Q: A tryptophan in a loop, among acidic residues, marks this site on a phage gp6-like head-tail connector protein from Bacillota. The binder is a nanobody, numbered sequentially along its chain.

Target: MALPEGLLDDVKNYVDMTWEDPESEKKLSGIIARGMAYINRIAGSEQDFTEEAKPRELLFDYVRYVRAGALDEYVKNYLPELLALQIDRKVERYADQQTPAE

Starting nanobody: EVQLVESGGGLVQAGGSLRLSCAASGRTDSIYQMGWFRQAPGKERTFVARISWDDGSTYYADSVKGRFTISRDNAKNTVYLQMNSLKPEDTAIYYCAAQVLESDGTLTDYWGQGTQVTVSS

Folding the sequences together gives this model.
Amino acid sequence: MALPEGLLDDVKNYVDMTWEDPESEKKLSGIIARGMAYINRIAGSEQDFTEEAKPRELLFDYVRYVRAGALDEYVKNYLPELLALQIDRKVERYADQQTPAE
Amino acid sequence: EVQLVESGGGLVQAGGSLRLSCAASGRTDSIYQMGWFRQAPGKERTFVARISWDDGSTYYADSVKGRFTISRDNAKNTVYLQMNSLKPEDTAIYYCAAQVLESDGTLTDYWGQGTQVTVSS
């Protein structure tokens, strides 16, 4: 529903959206929300898209590809990185479950 | 690339009207939106109005809302700014601008040379 604080502005800068334009911002917010949902679903957990890390990188490129009408190309080109993220998160969950509480 | 040519500027008395035109040429099939900005003497360029190329929706700066109307000619790649009830504070160079949606999903801005509008009291 609401985007993380500052994320919309960061994506606007990423795609060079420089004009005051509420309609364009609304459309962009929708794309961002869909991208977050898509990446979270593949990774298996909520990701932090405000930190300069892989989930944010994947989100920003998702937005660019959707705007270019090329979502199928995004999935094709980024599937290896998305699956790597999924694996990394599974490994982290396993490691967290094995954390000694002794 | 896109070239923009403005016309219609001039001198008008307060309360009067002017109509600005901007013709776009070149890569016009990728235009995302077009609009107008203005720059008063000694001030920064500021947004005036824009019109979306896909659905024709419009958006106006508060300072011109209700007095200015942006429109486009569907048969030509031309945008218009109808300026009514002009005030001396509307005096500025008016710039036509266009945003092109690039194949990588980013926007590129193009600017016209500007046309002078002077509103005398």

How do they meet?

A: The structures and binding effects are all computed, and none of these binders has been made or tested. The target's W19 lies against the nanobody's Q33, F37, R50, A97 and Q99, and R50 also forms a salt bridge with target D21. CDR3 runs along target V15 to T18 and reaches the helical R64 and R67.

Q: What does Y59E+L107F do?

A: It ranks better and becomes the running best. In CDR3, F107 keeps leucine's backbone hydrogen bond to target V15 and its packing on D16 and M17, and adds R67, plausibly because a flat ring suits an arginine. In CDR2, E59 still touches target P22 but gives up E20. The D54 salt bridge to target K27 and the Q99 hydrogen bond to target T18 also go. Neither substitution can be credited alone.

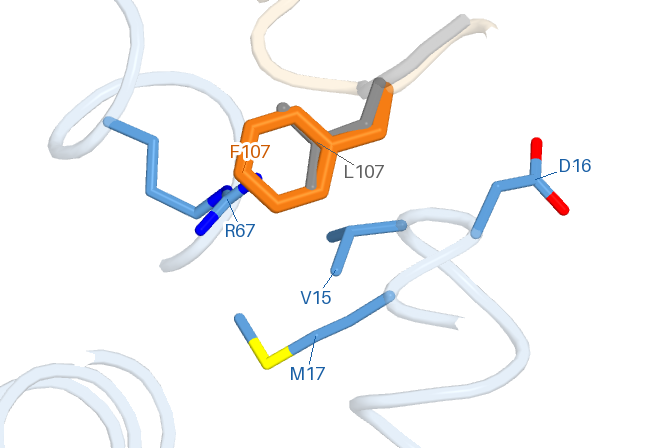
L107F beside target V15, D16, M17 and R67, with the old side chain gray, the new orange and target residues blue. Throughout, dashed lines are the polar contacts of just the one model drawn; a bond that most other predictions lack is treated as absent in the text.

Q: And Q33F+T106V?

A: Computed binding drops sharply, with no reliable pose. Q33 in CDR1 hydrogen-bonds to target D21, and T106 in CDR3 rests on target V15 and R64. Both replacements remove polar groups, but the contacts do not explain so large a loss.

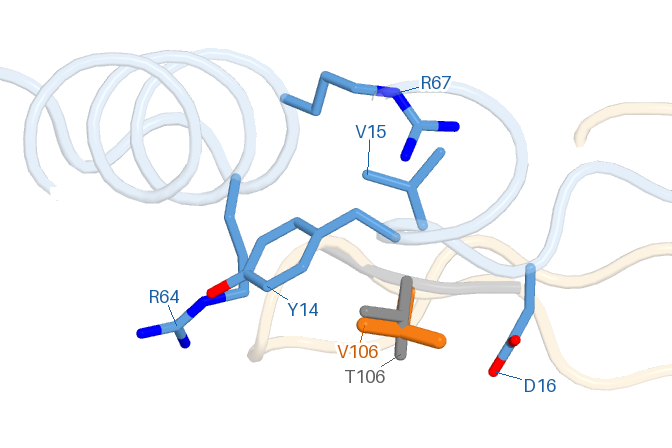
T106V near target V15, D16 and R64.

Q: What about Q99R+G105P+T106L+F107L?

A: It ranks far worse, and its placement is uncertain. Arginine puts a charge beside target W19, while proline restricts the CDR3 backbone where G105 hydrogen-bonds to target R67. The leucines reshape the packing around target V15. Any of these could contribute.

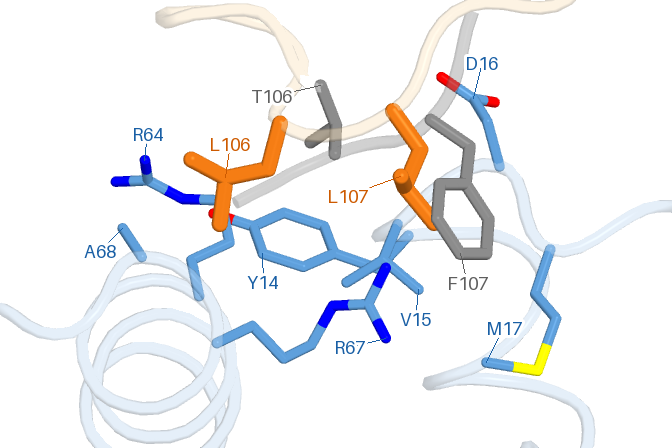
T106L and F107L on the earlier pose, near target V15, M17 and R67.

Q: How does Y32F+G35S+D104E+F107L fare?

A: A large loss is predicted, without a dependable complex. In CDR1, F32 lacks the hydroxyl that bonds to target S24, and serine adds bulk where G35 grazes target W19. E104 lengthens a residue whose bond to target R64 involves backbone, and position 107 loses its ring.

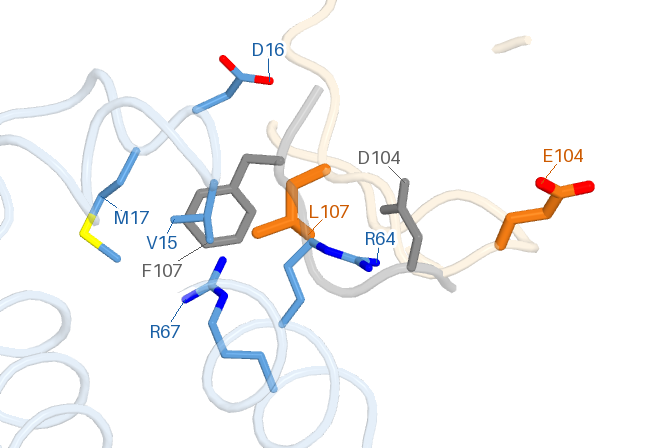
F107L and D104E on the earlier pose, near target M17, R64 and R67.

Q: And G35D+F107L?

A: This is predicted to be strongly deleterious, and no convincing pose emerges. The starting design docks with L107, so suspicion falls on D35, which may force a charged side chain into tight space beside target W19.

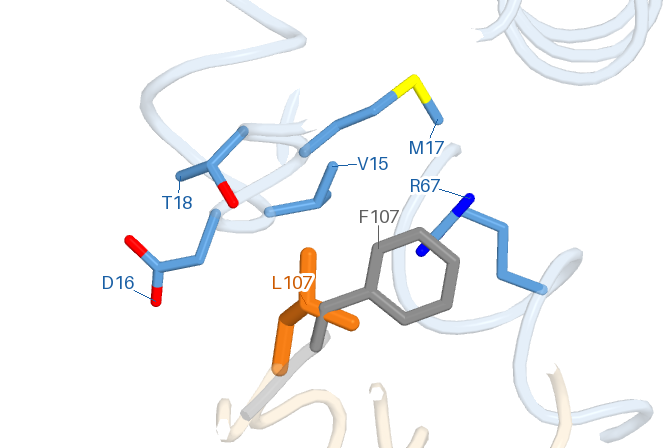
F107L on the earlier pose, near target V15, D16, M17 and R67.

Q: What happens with Q33L+R50Q+S103H+G105R?

A: It ranks much worse, with no trustworthy arrangement. Q33 and R50 both lose the groups that bond to target D21. In CDR3, histidine enlarges a residue that skims target A68, and R105 brings positive charge toward the target's arginines, where repulsion is plausible.

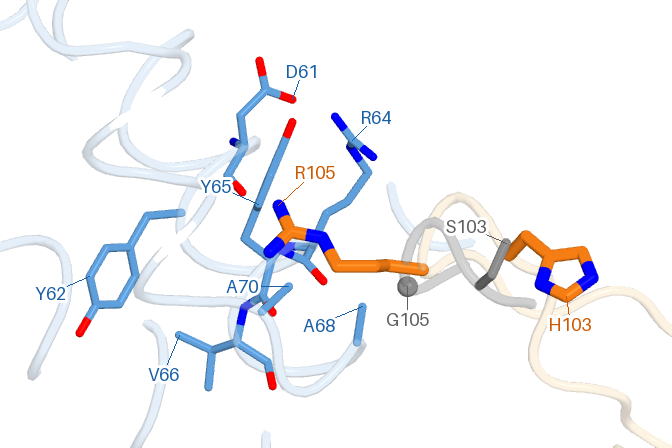
G105R and S103H on the earlier pose, near target R64, Y65 and A68.

Q: What of D104N+G105L+T106L+F107L?

A: Computed binding falls steeply, and the pose is unresolved. The replaced residues hydrogen-bond through backbone to target R64, R67 and V15, or pack alongside. Leucines there may crowd the helix or alter the shape of CDR3.

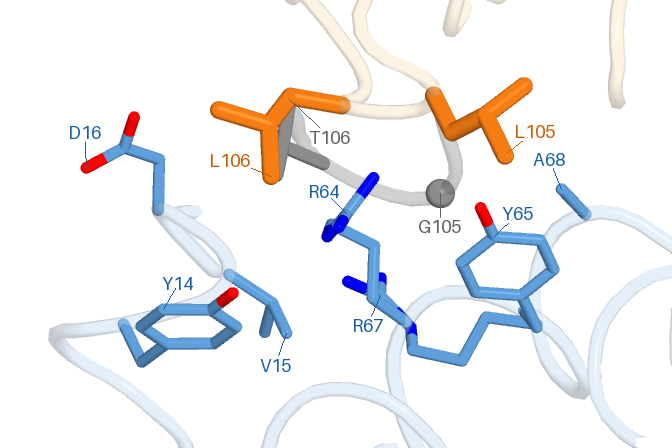
T106L and G105L near target V15, R64 and R67.

Q: And D104S+G105P?

A: The predicted loss is large, and the nanobody shifts. The backbone bonds to target R64 and R67 disappear: S104 only brushes target A68 and A70, while P105 leans on target R64 and Y65. Q33 loses target D21, and E59 ends up near the like-charged target E23. Proline's rigid backbone, which cannot donate a hydrogen bond, may drive the move.

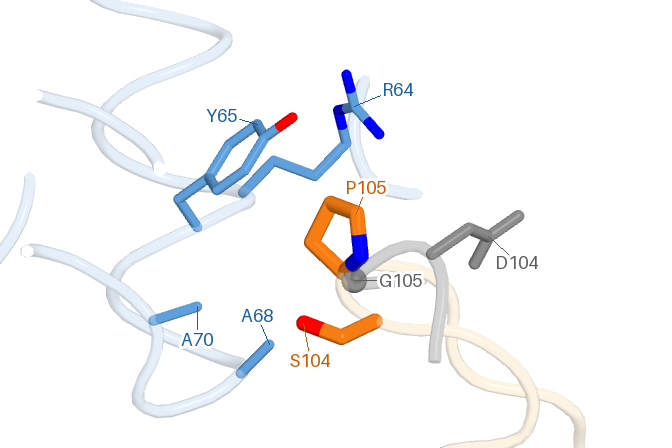
G105P and D104S near target R64, Y65 and A68, with the old binder laid onto the new pose.

Q: How about G35L+R50N+E59M+G105E?

A: It ranks far lower and has no credible pose. Both glycines gain bulky side chains, by target W19 and R67 respectively. N50 cannot form the salt bridge to target D21, and M59 changes the contact with target P22. Their effects cannot be separated.

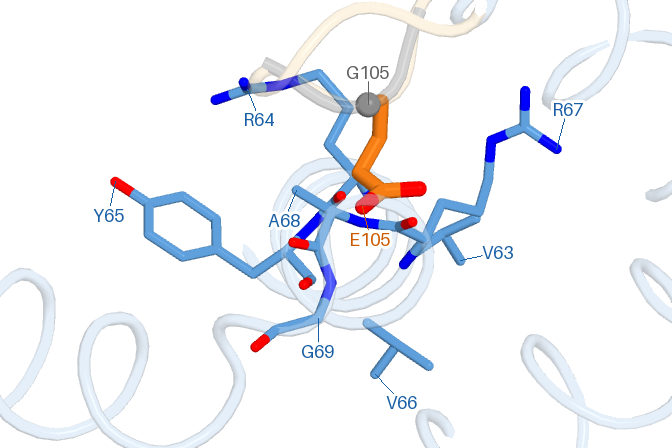
G105E on the earlier pose, near target R64, R67 and A68.

Q: What does R50Y+D109N give?

A: A large predicted loss, with the docking left uncertain. Tyrosine could pack on target W19 but offers D21 no positive charge. D109 in CDR3 hydrogen-bonds to target T18 and W19, and neutral asparagine may be a weaker partner.

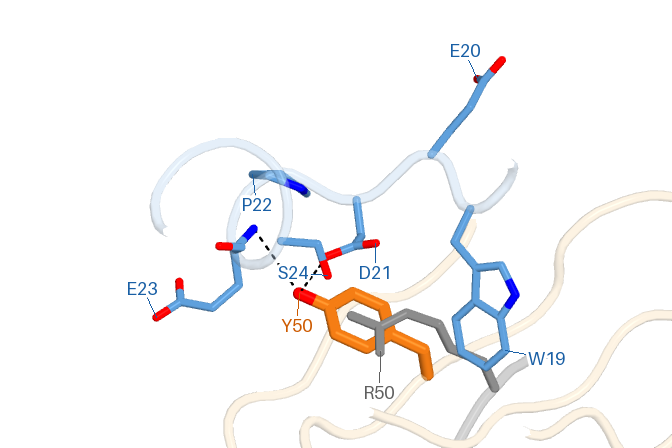
R50Y near target W19, D21 and E23.

Q: And Y32F+Q33R?

A: Computed binding goes far down, and no pose is well supported. F32 cannot hydrogen-bond to target S24. Arginine might pair with target D21, but it could also crowd W19 or repel the nanobody's own R50.

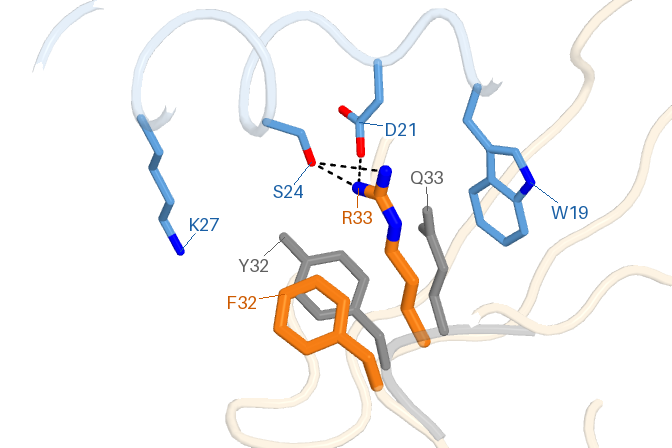
Q33R and Y32F near target W19, D21 and S24.

Q: What about R50K+L101M?

A: It is predicted to be highly deleterious, again without a reliable pose. L101 in CDR3 scarcely reaches target R67, which points toward R50K. Lysine keeps the charge but lacks the flat guanidinium group that can both lie against target W19 and bond to D21.

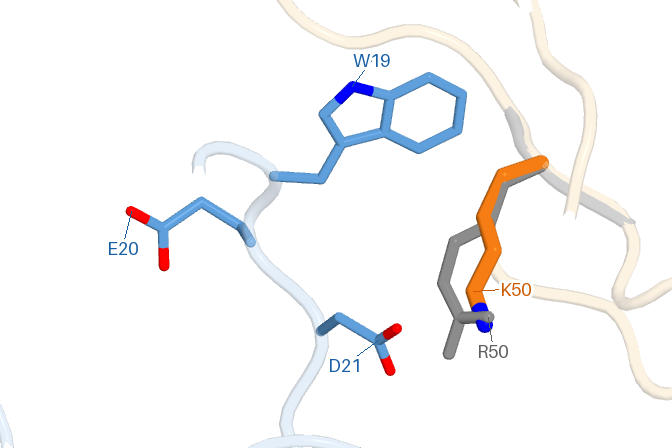
R50K on the earlier pose, near target W19, E20 and D21.

Q: How does Q33F+E59Y+D104T+T106V fare?

A: It brings a predicted gain and becomes the running best. F33 packs against target W19 and D21, trading a hydrogen bond for ring contact. The restored Y59 sits on target P22, T104 keeps the backbone bond to target R64, and V106 adds target D16 to V15 and R64. R50 gains a salt bridge to target E23, although the bonds from Y32 to target S24 and D109 to target W19 go.

Q33F+T106V alone ranked far worse, so the background matters. Removing the acid at 59 may suit this acidic patch, but its effect cannot be separated from that of D104T.

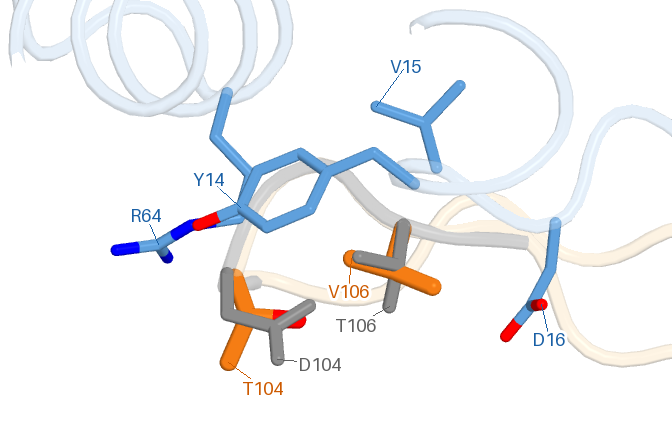
T106V and D104T near target V15, D16 and R64.

Q: And F33E+T104N+G105P+F107L?

A: It ranks far worse, in a displaced pose. E33 keeps target W19 but loses D21, perhaps through repulsion. P105 again settles on target R64 and Y65, and positions 104, 105 and 107 all lose their backbone bonds. L107 retains only target R67. The similar shift with D104S+G105P suggests the proline is involved.

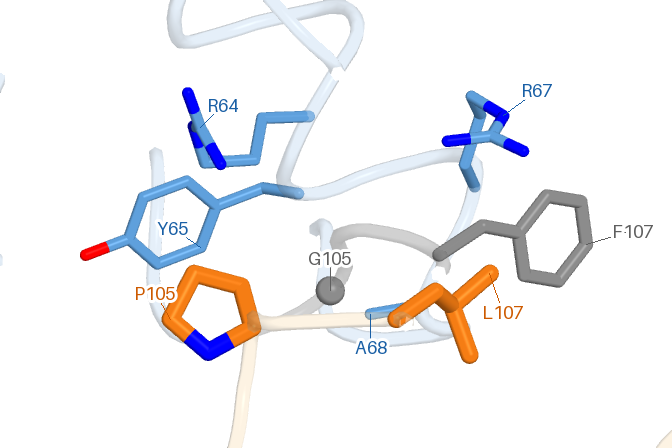
F107L and G105P near target R64, Y65 and R67, with the old binder laid onto the new pose.

Q: What does V106L+F107L do?

A: Computed binding goes down. L106 keeps target V15 and R64 but loses D16, while L107 keeps its backbone bond to V15 but loses R67. Q99 regains its hydrogen bond to target T18, apparently without compensating. Compact valine and a broad ring seem to fit better together.

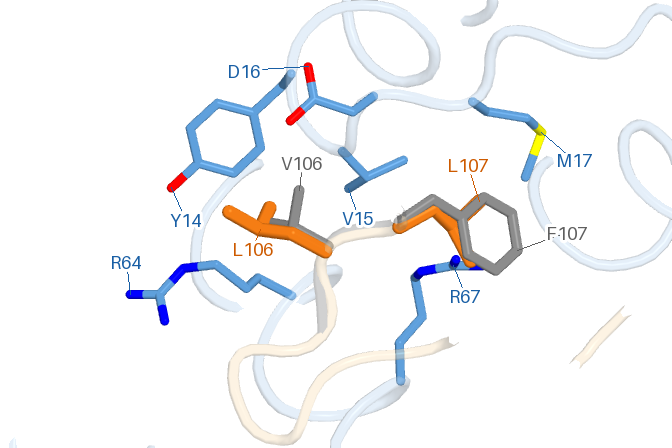
F107L and V106L near target V15, D16 and R67.

Q: What about F33Y+A97I+T104G+G105S?

A: A large loss is predicted, with no dependable placement. Y33 and the CDR3 residue I97 add bulk around target W19. Moving the glycine from 105 to 104 may disturb the backbone facing target R64 and R67.

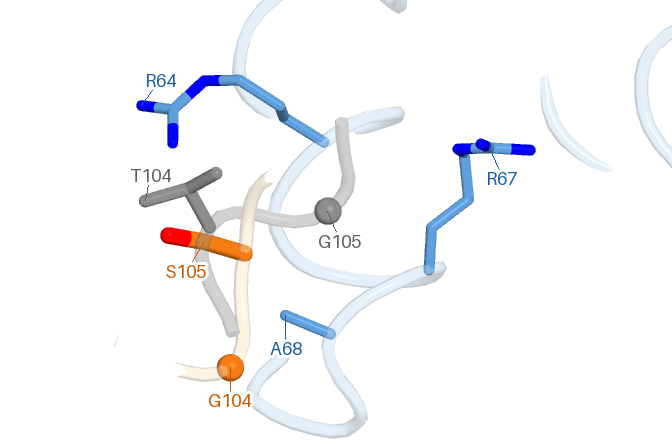
G105S and T104G on the earlier pose, near target R64, R67 and A68.

Q: And Y32D+L101R?

A: It ranks much worse and yields no convincing complex. Y32 only grazes target S24 and K27, as L101 does target R67, so lost contacts explain little. R101 might repel that arginine, or either substitution might reshape its loop.

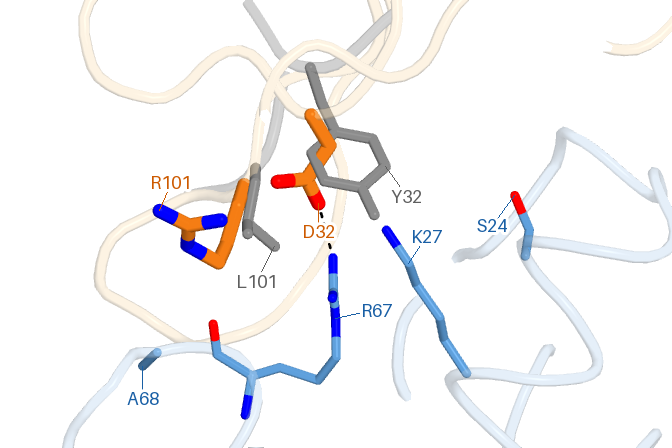
L101R and Y32D near target S24, K27 and R67.

Q: Which design is best overall?

A: The one carrying Q33F+D104T+T106V+L107F relative to the start. It ranks far better than the starting nanobody, with a confidently predicted interface.

Its sequence is: EVQLVESGGGLVQAGGSLRLSCAASGRTDSIYFMGWFRQAPGKERTFVARISWDDGSTYYADSVKGRFTISRDNAKNTVYLQMNSLKPEDTAIYYCAAQVLESTGVFTDYWGQGTQVTVSS

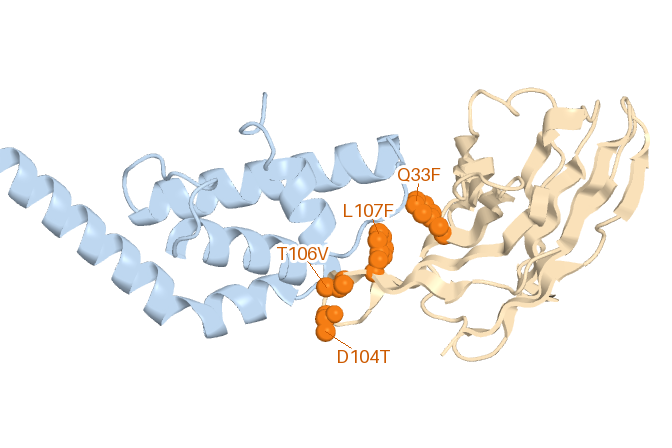
The final complex, with the target pale blue, the binder pale orange and side chains differing from the start as orange spheres.

Q: What does this target want from a binder?

A: The predictions favor enclosing target W19 with F33, F37, R50 and Q99, while G35 and A97 stay small. The acidic patch suits arginine at 50, bridging target D21 and E23, with Y59 on target P22. In CDR3, they favor backbone bonds from T104, G105 and F107 to target R64, R67 and V15, compact valine at 106, an aromatic ring at 107, and D109 bonding to target T18.

They disfavor replacing R50, even with lysine, enlarging G35 or G105, and pairing leucines at 106 and 107. Every design combines substitutions, so these preferences for single positions remain inferences.